Side-chain swaps in an antibody against a LuxR family regulator

The target, a LuxR family transcriptional regulator from Actinomycetes: MTTPPTAPLLSRQDLTLLSLIAGGLQLDVVARRLGVSERTLRRRVRRVCDRIGVIAPIEAVVWAVRRGLI

The starting antibody Fv, with heavy (HC) and light (LC) chains each numbered sequentially: VH: EVQLLESGGGLVQPGGSLRLSCAVSGISIDDIILNWVRQAPGKGLEWIGIILDAGNINYATWAKGRFTISRDNSKNTVYLQMNSLRAEDTAVYYCARLVGGVPPSSIRNLWGQGTLVTVSS VL: DIQMTQSPSSVSASVGDRVTITCQSSPSSPQILHSWYQQKPGKAPKLLIYEASNLQSGVPSRFSGSGSGTDFTLTISSLQPEDFATYYCGGLYINTAQFTFGGGTKVEIK

Folding the sequences together gives this model.
Amino acid sequence: MTTPPTAPLLSRQDLTLLSLIAGGLQLDVVARRLGVSERTLRRRVRRVCDRIGVIAPIEAVVWAVRRGLI
Amino acid sequence: EVQLLESGGGLVQPGGSLRLSCAVSGISIDDIILNWVRQAPGKGLEWIGIILDAGNINYATWAKGRFTISRDNSKNTVYLQMNSLRAEDTAVYYCARLVGGVPPSSIRNLWGQGTLVTVSS
Amino acid sequence: DIQMTQSPSSVSASVGDRVTITCQSSPSSPQILHSWYQQKPGKAPKLLIYEASNLQSGVPSRFSGSGSGTDFTLTISSLQPEDFATYYCGGLYINTAQFTFGGGTKVEIK
């Protein structure tokens, strides 16, 4: 039996995706750069928004910037 | 309309074990972060641990080793396995969402009703 | 684990009074999600304030939260009879997804 790994609320991947959105990249470009489908990207963005309690992706970007996470 | 319902509490002798359930409705457990919290009679709230929507689990330092969080996606249920129970583990146990706010129609119950665990001979 | 120091442990006040409850996090960090909960006897807690200052839907506007650095406050601007309850602060550390409650503040109405 292995000890479950400890994980942050927002992963490094989550922060990278928010940084790319903050830089103005279109979602298809972000998805391609991350090696995922656009549907997977949109699901990840929605998960981030739900975790921190915001509705729109831009709110999540602002939230992360204000906290020095990106 | 997310709802959380704890069950599995009851009377247990010291040294015994119990498994608590948190049945989740209105959302997949793959899409919500859930916490276990307890409250001894007349005492404050005490955080036990969290299971992230990706399945990762973190515990309070005092809970490691005796308490184990798990989930069963087929039943949309999160569990708290408690072992080597002591009198000080007597409490109401809650499952709860402790992060963020959403429109009221989608989150009617951020906390379950709680289930009482009594550890006594 | 996060340390959450909440004060006072109790307060006795009259209807209409302003009540302020404070909570201090250690370590101090903008990476802590800070919240406030109300609990009435025999009931599960209810979320009042999330992310330090955001009012949860359905919570009366007499409740407000603020915070910077180490200190976070809950203010009830004009205490009402239904506000008799115990209040808890909470903090979720983003980097470890660990949570801690403060010790609680019992608000008694004279």
């Amino acid at each position: 039996m292995t000890t479950p790994p400890t994980a942050p609320l927002l992963s490094r991947q989550d922060l990278t995706l928010l940084s790319l959105i903050a830089g103005g990249l279109q979602l298809d470009v972000v998805a391609r750069r991350l090696g995922v489908s656009e549907r997977t990207l949109r699901r990840r963005v929605r998960r981030v928004c739900d975790r921190i309690g915001v509705i729109a992706p831009i709110e999540a970007v602002v939230w992360a910037v204000r906290r020095g996470l990106i | 309309e997310v709802q959380l319902l704890e069950s599995g509490g009851g009377l247990v002798q010291p040294g015994g074990s119990l498994r608590l359930s948190c049945a989740v409705s209105g959302i997949s457990i793959d899409d919500i972060i859930l916490n276990w919290v307890r409250q001894a009679p007349g005492k404050g709230l005490e955080w036990i641990g969290i299971i992230l929507d990706a399945g990762n689990i973190n515990y309070a330092t005092w809970a490691k080793g005796r308490f184990t969080i798990s989930r069963d996606n087929s039943k949309n249920t999160v569990y708290l396995q408690m072992n080597s129970l002591r009198a000080e583990d007597t409490a109401v146990y809650y499952c709860a969402r402790l992060v963020g706010g959403v429109p009221p129609s989608s989150i009617r119950n951020l906390w379950g009703q709680g289930t009482l665990v009594t550890v006594s001979s | 684990d996060i340390q959450m120091t909440q004060s006072p442990s109790s307060v006795s006040a009259s209807v209409g009074d302003r009540v302020t409850i404070t909570c201090q996090s250690s370590p101090s960090s903008p990476q802590i999600l800070h919240s406030w909960y109300q609990q009435k006897p025999g009931k599960a807690p209810k979320l009042l304030i999330y992310e330090a200052s955001n009012l949860q839907s359905g919570v009366p506007s007499r409740f407000s939260g603020s915070g910077s650095g180490t200190d976070f406050t809950l203010t009830i601007s004009s205490l009402q009879p239904e506000d008799f309850a115990t209040y808890y602060c909470g903090g979720l550390y983003i980097n470890t997804a660990q949570f801690t409650f403060g010790g609680g503040t019992k608000v008694e109405i004279k």

None of these binders has been made or tested, and all structures and binding effects are computed predictions.

1. HC Val102, in CDR-H3, has no lasting contact with the target. Tell me plainly whether HC V102S helps or harms binding. Result: Neither, really, by prediction. The serine hydrogen-bonds to the backbone of target Gly53 and rests against Val54, yet these contacts bring no clear gain. The starting sequence remains the working design.

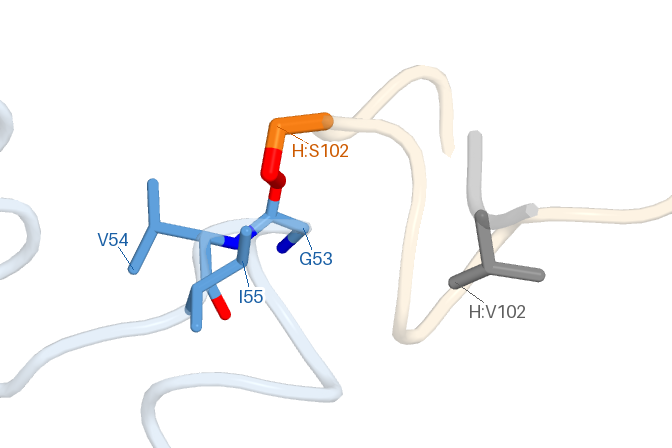
HC V102S near target Gly53, Val54 and Ile55, with the old side chain gray, the new one orange and target residues blue. In every panel, a dashed line is a polar contact in that particular model; the discussion ignores those that don't recur across predictions.

2. HC Leu52, in CDR-H2, lies against target Ala7, while LC Asn95, in CDR-L3, grazes Ala7 and Pro8. Is HC L52R with LC N95P harmful or helpful? Result: Harmful, the prediction suggests, and both are dropped. The mutant has no reliable modelled placement. Arginine may suit that nonpolar contact poorly, or proline may distort the light-chain loop.

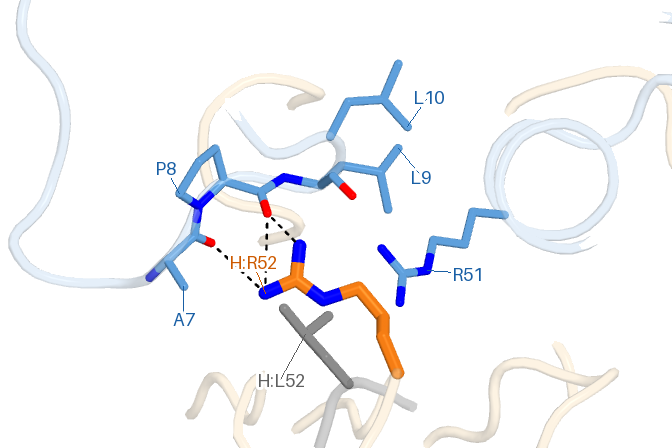
HC L52R near target Ala7, Leu9 and Arg51.

3. HC Asp31, in CDR-H1, forms a salt bridge with target Arg43, and HC Val102 has no regular partner. Say whether HC D31G with HC V102S hurts or helps. Result: It is predicted to help, and both swaps enter the working design. The salt bridge goes, and HC Ser102 bonds backbone to backbone with target Gly53. Since the serine alone changed little, the glycine seems to matter, alone or in combination, perhaps by letting its loop settle differently.

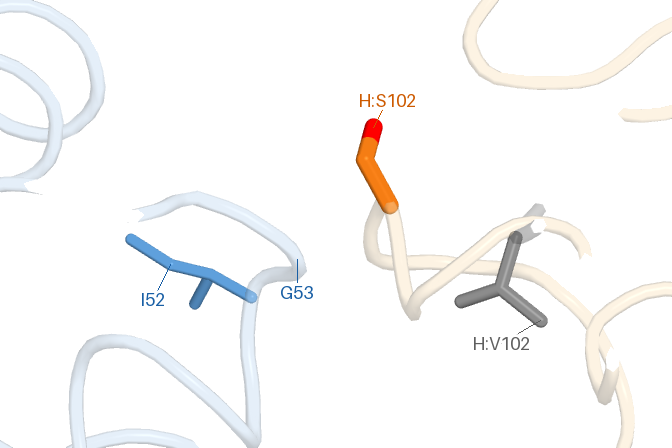
HC V102S near target Ile52 and Gly53.

4. HC Gly101 only brushes target Ile52, and LC Pro30, in CDR-L1, only brushes target Arg67. Does HC G101Y with LC P30W help or harm? Result: It harms predicted binding badly, and neither is kept. No convincing bound arrangement emerges. Large rings may crowd these spots, and both glycine and proline may be needed for loop shape.

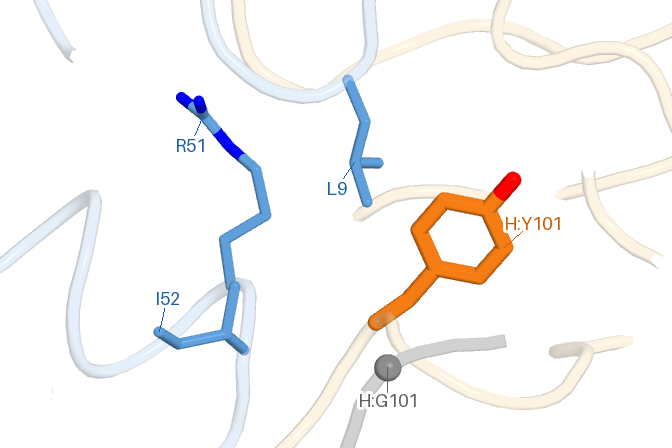
HC G101Y near target Leu9, Arg51 and Ile52.

5. HC Leu52 still rests on target Ala7. Is HC L52F harmful or helpful? Result: Neither, apparently, in the model, so leucine stays. The ring keeps Ala7 and also reaches target Leu9 and Arg51, but HC Asn56 loses target Ala7 and LC Gln31 loses target Leu69. The gains and losses may cancel.

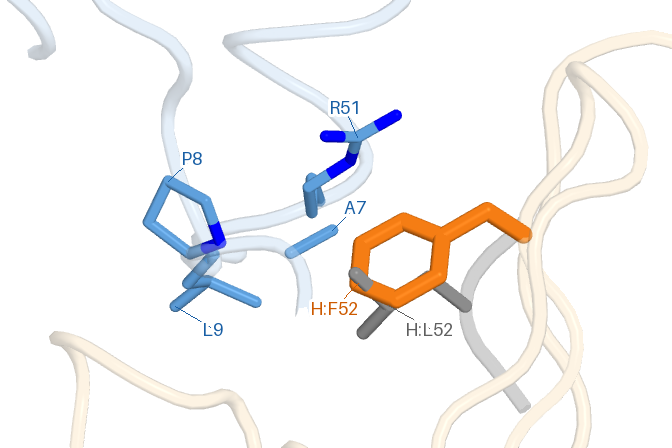
HC L52F near target Ala7, Leu9 and Arg51.

6. HC Leu52 and HC Asn56 both lean on target Ala7, and HC Arg97 skims target Arg51. Do HC L52D, N56Q and R97N together hurt or help? Result: They hurt predicted binding severely and are discarded. The mutant cannot be placed with confidence. Position 52 may prefer a nonpolar side chain, since phenylalanine is tolerated, but neither charged replacement is tried alone.

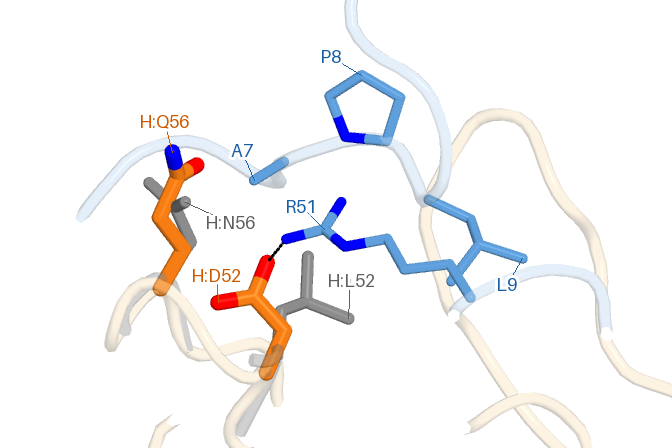
HC L52D and N56Q near target Ala7, Pro8, Leu9 and Arg51.

7. HC Ser102 bonds to the backbone of target Gly53, LC Leu33 sits against target Trp63 and Arg67, and LC Thr96 lightly touches target Thr6, Ala7 and Pro8. Tell me whether HC S102V with LC L33F and T96P helps or harms. Result: It harms greatly, by prediction, and the working design stands. The binding geometry becomes uncertain. Besides the loss of serine, phenylalanine may be too bulky or proline too restrictive.

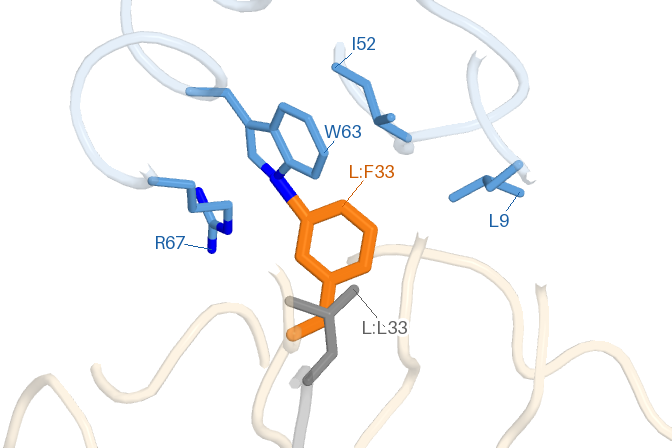
LC L33F near target Trp63 and Arg67.

8. HC Pro103 grazes target Gly53, and LC Leu33 covers target Trp63 and Arg67. Is HC P103A with LC L33A harmful or helpful? Result: Harmful, the calculation suggests, so both are set aside. No dependable complex is found. Alanine may be too short to replace leucine's packing, while removing proline may loosen CDR-H3.

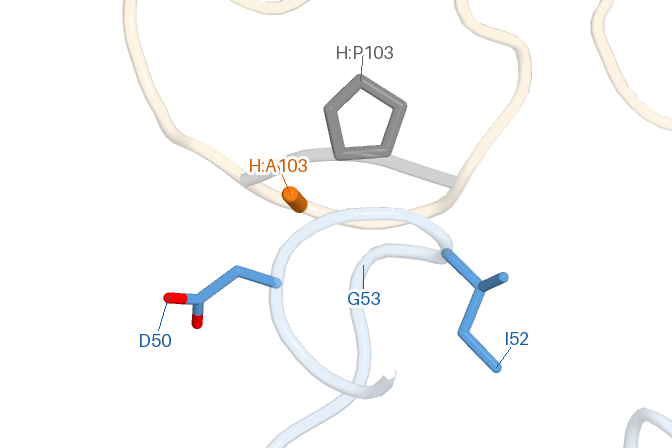
HC P103A near target Asp50, Ile52 and Gly53.

9. HC Asn58 touches target Thr6 and bonds to the Ala7 backbone, while HC Arg97 skims target Arg51. LC Ile94 shares a backbone hydrogen bond with target Leu9 and nestles among Leu9, Trp63, Arg67 and Leu69. Say whether HC N58R, HC R97M and LC I94Q hurt or help. Result: They hurt predicted binding heavily, and none is kept. The mutant has no trustworthy placement. Polar glutamine in a largely oily patch is one suspect, and losing the asparagine's bond is another.

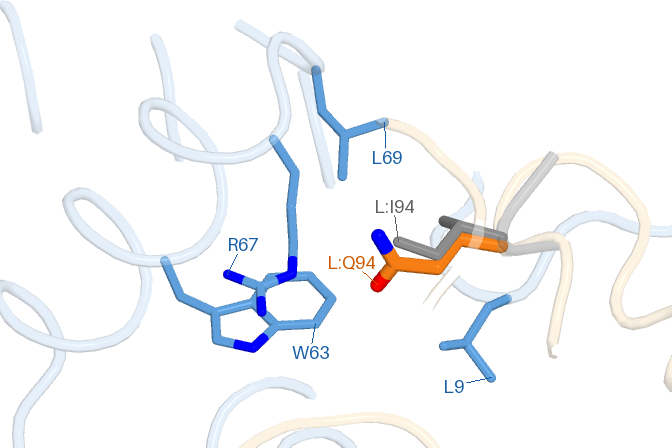
LC I94Q near target Leu9, Trp63, Arg67 and Leu69.

10. HC Ser102 holds the backbone of target Gly53, LC Pro30 brushes target Arg67, and LC Leu33 meets target Trp63 and Arg67. Does HC S102V with LC P30N and L33G help or harm? Result: It harms predicted binding sharply, and the working design is unchanged. Again the complex is unresolved. Every replacement of LC Leu33 has fared poorly, hinting that its size matters, though other swaps always come with it.

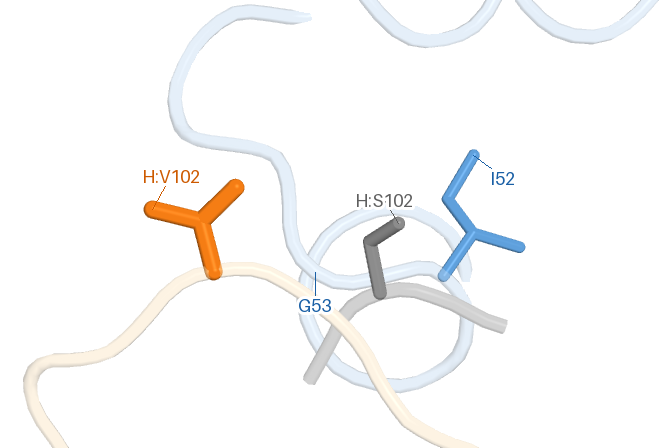
HC S102V near target Ile52 and Gly53.

11. HC Pro104, in CDR-H3, has no lasting target contact. Is HC P104R harmful or helpful? Result: Helpful, apparently, in the prediction, and it joins the working design. The arginine forms a salt bridge with target Asp50, despite the like charge of target Arg46 nearby. HC Gly101 gains a backbone bond to target Asp50, and HC Pro103 now meets target Ile55. Charge pairing and a resettled loop probably both contribute.

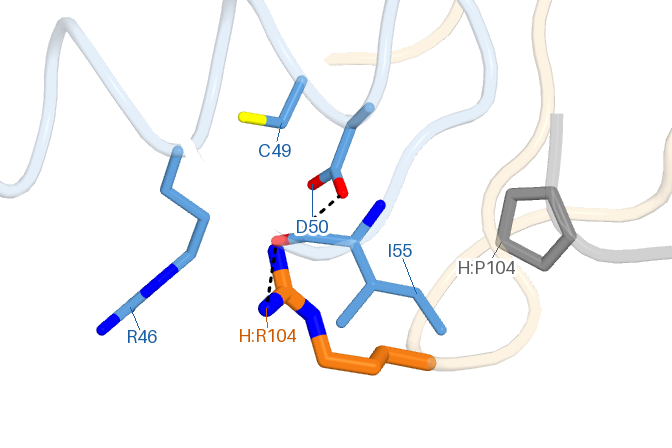
HC P104R near target Arg46, Asp50 and Ile55.

12. HC Ser105 has no steady partner, while LC Glu51, in CDR-L2, hydrogen-bonds to target Trp63 and forms a salt bridge with Arg67. Do HC S105K and LC E51Q hurt or help? Result: They hurt predicted binding greatly and are dropped. The lysine finds no partner. The glutamine keeps the bond to target Trp63 and adds one to the Ile52 backbone, but loses the salt bridge. Other contacts shift both ways, with HC Gly101 releasing target Asp50. The lost charge pair is the likeliest cause, though the lysine may share the blame.

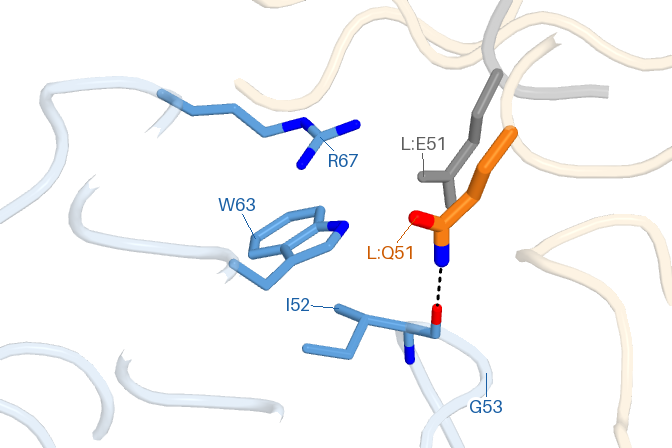
LC E51Q near target Ile52, Trp63 and Arg67.

13. HC Ile33, in CDR-H1, lies against target Arg51. Tell me plainly whether HC I33D helps or harms. Result: It harms, by prediction, so isoleucine stays. The aspartate makes no stable contact, not even a salt bridge with that arginine. It apparently gives up nonpolar packing and gets nothing back.

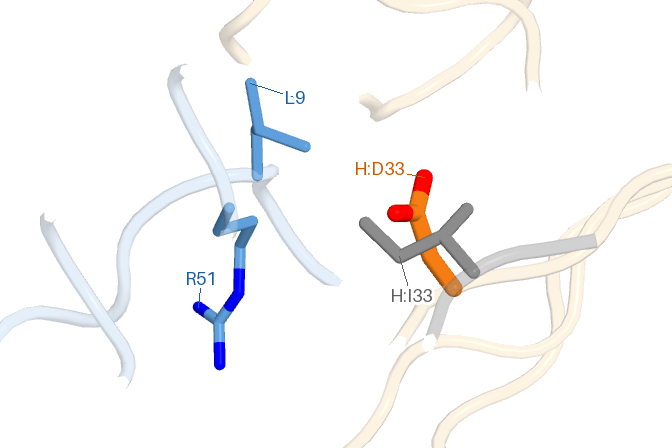
HC I33D near target Leu9 and Arg51.

14. HC Ile32 has no regular contact, HC Ile33 rests on target Arg51, and HC Val99 just reaches that same arginine. Is the combination of HC I32R, I33D and V99N harmful or helpful? Result: Helpful, the model suggests, and all three enter the working design. HC Arg32 lies against target Asp50 and forms a salt bridge with it, while HC Asp33 sits near that like charge and HC Asn99 only grazes target Leu9 and Arg51. The backbones of HC Gly31 and Leu52 gain bonds to target Arg51, though a few contacts elsewhere lapse. Since I33D alone was harmful, its companions seem to compensate, most plausibly through the new salt bridge.

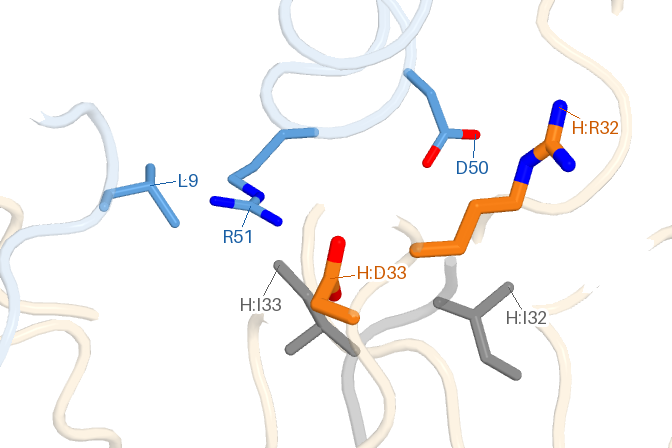
HC I32R and I33D near target Leu9, Asp50 and Arg51.

15. HC Asn99 grazes target Leu9 and Arg51, and HC Ser105 now touches target Gly53. LC Ile94 bonds to the backbone of target Leu9 and leans on Trp63. Say whether HC N99V, HC S105G and LC I94L hurt or help. Result: Neither, by prediction, and the working design stays. The valine and glycine have no steady contacts, but CDR-H3 gains backbone bonds to target Ile52 and Gly53. The leucine keeps both of isoleucine's contacts and also packs against target Leu9, suggesting that either aliphatic side chain can serve.

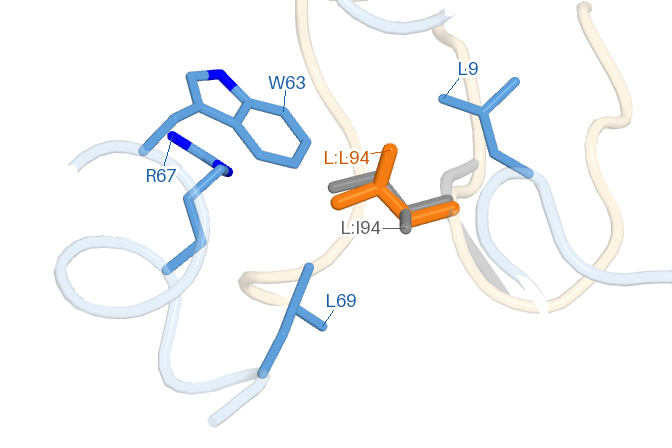
LC I94L near target Leu9, Trp63, Arg67 and Leu69.

The best design is mutant 14, which carries HC D31G, I32R, I33D, V99N, V102S and P104R and is predicted to bind far better than the start: VH: EVQLLESGGGLVQPGGSLRLSCAVSGISIDGRDLNWVRQAPGKGLEWIGIILDAGNINYATWAKGRFTISRDNSKNTVYLQMNSLRAEDTAVYYCARLNGGSPRSSIRNLWGQGTLVTVSS VL: DIQMTQSPSSVSASVGDRVTITCQSSPSSPQILHSWYQQKPGKAPKLLIYEASNLQSGVPSRFSGSGSGTDFTLTISSLQPEDFATYYCGGLYINTAQFTFGGGTKVEIK

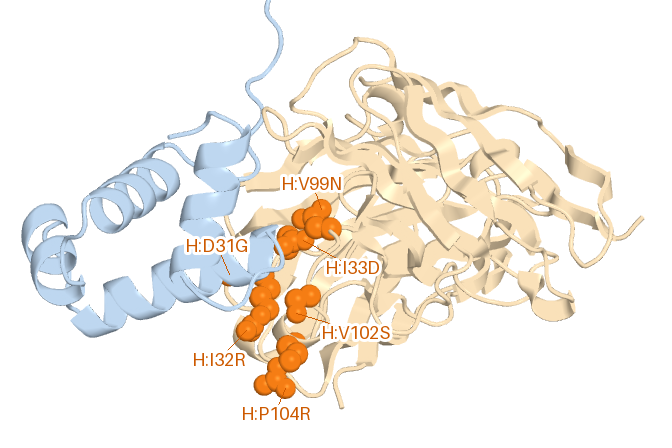
The final complex, with the target pale blue, the binder pale orange and side chains that differ from the start as orange spheres.

What does this target want? The predictions favor positive charge near its Asp50, which pairs with HC Arg32 and Arg97 in the final model. HC Arg104 is also favored, although it ends up against target Ile55. Target Arg67 and Trp63 appear to want the acidic LC Glu51, with medium-sized aliphatic side chains at LC 33 and 94.

Along the target's Thr6 to Leu9 stretch, the predictions favor nonpolar packing from HC 52 and LC 92, with hydrogen bonds to the target backbone from HC Asn58 and LC Ile94. Glycine at HC 31 with serine at HC 102 suits the region around target Arg51 and Gly53.

They argue against aspartate at HC 33 on its own. More tentatively, since these swaps came in groups, they argue against charge at HC 52, neutralizing LC Glu51, resizing LC Leu33, a polar LC 94, large rings at HC 101 or LC 30, and new prolines in CDR-L3.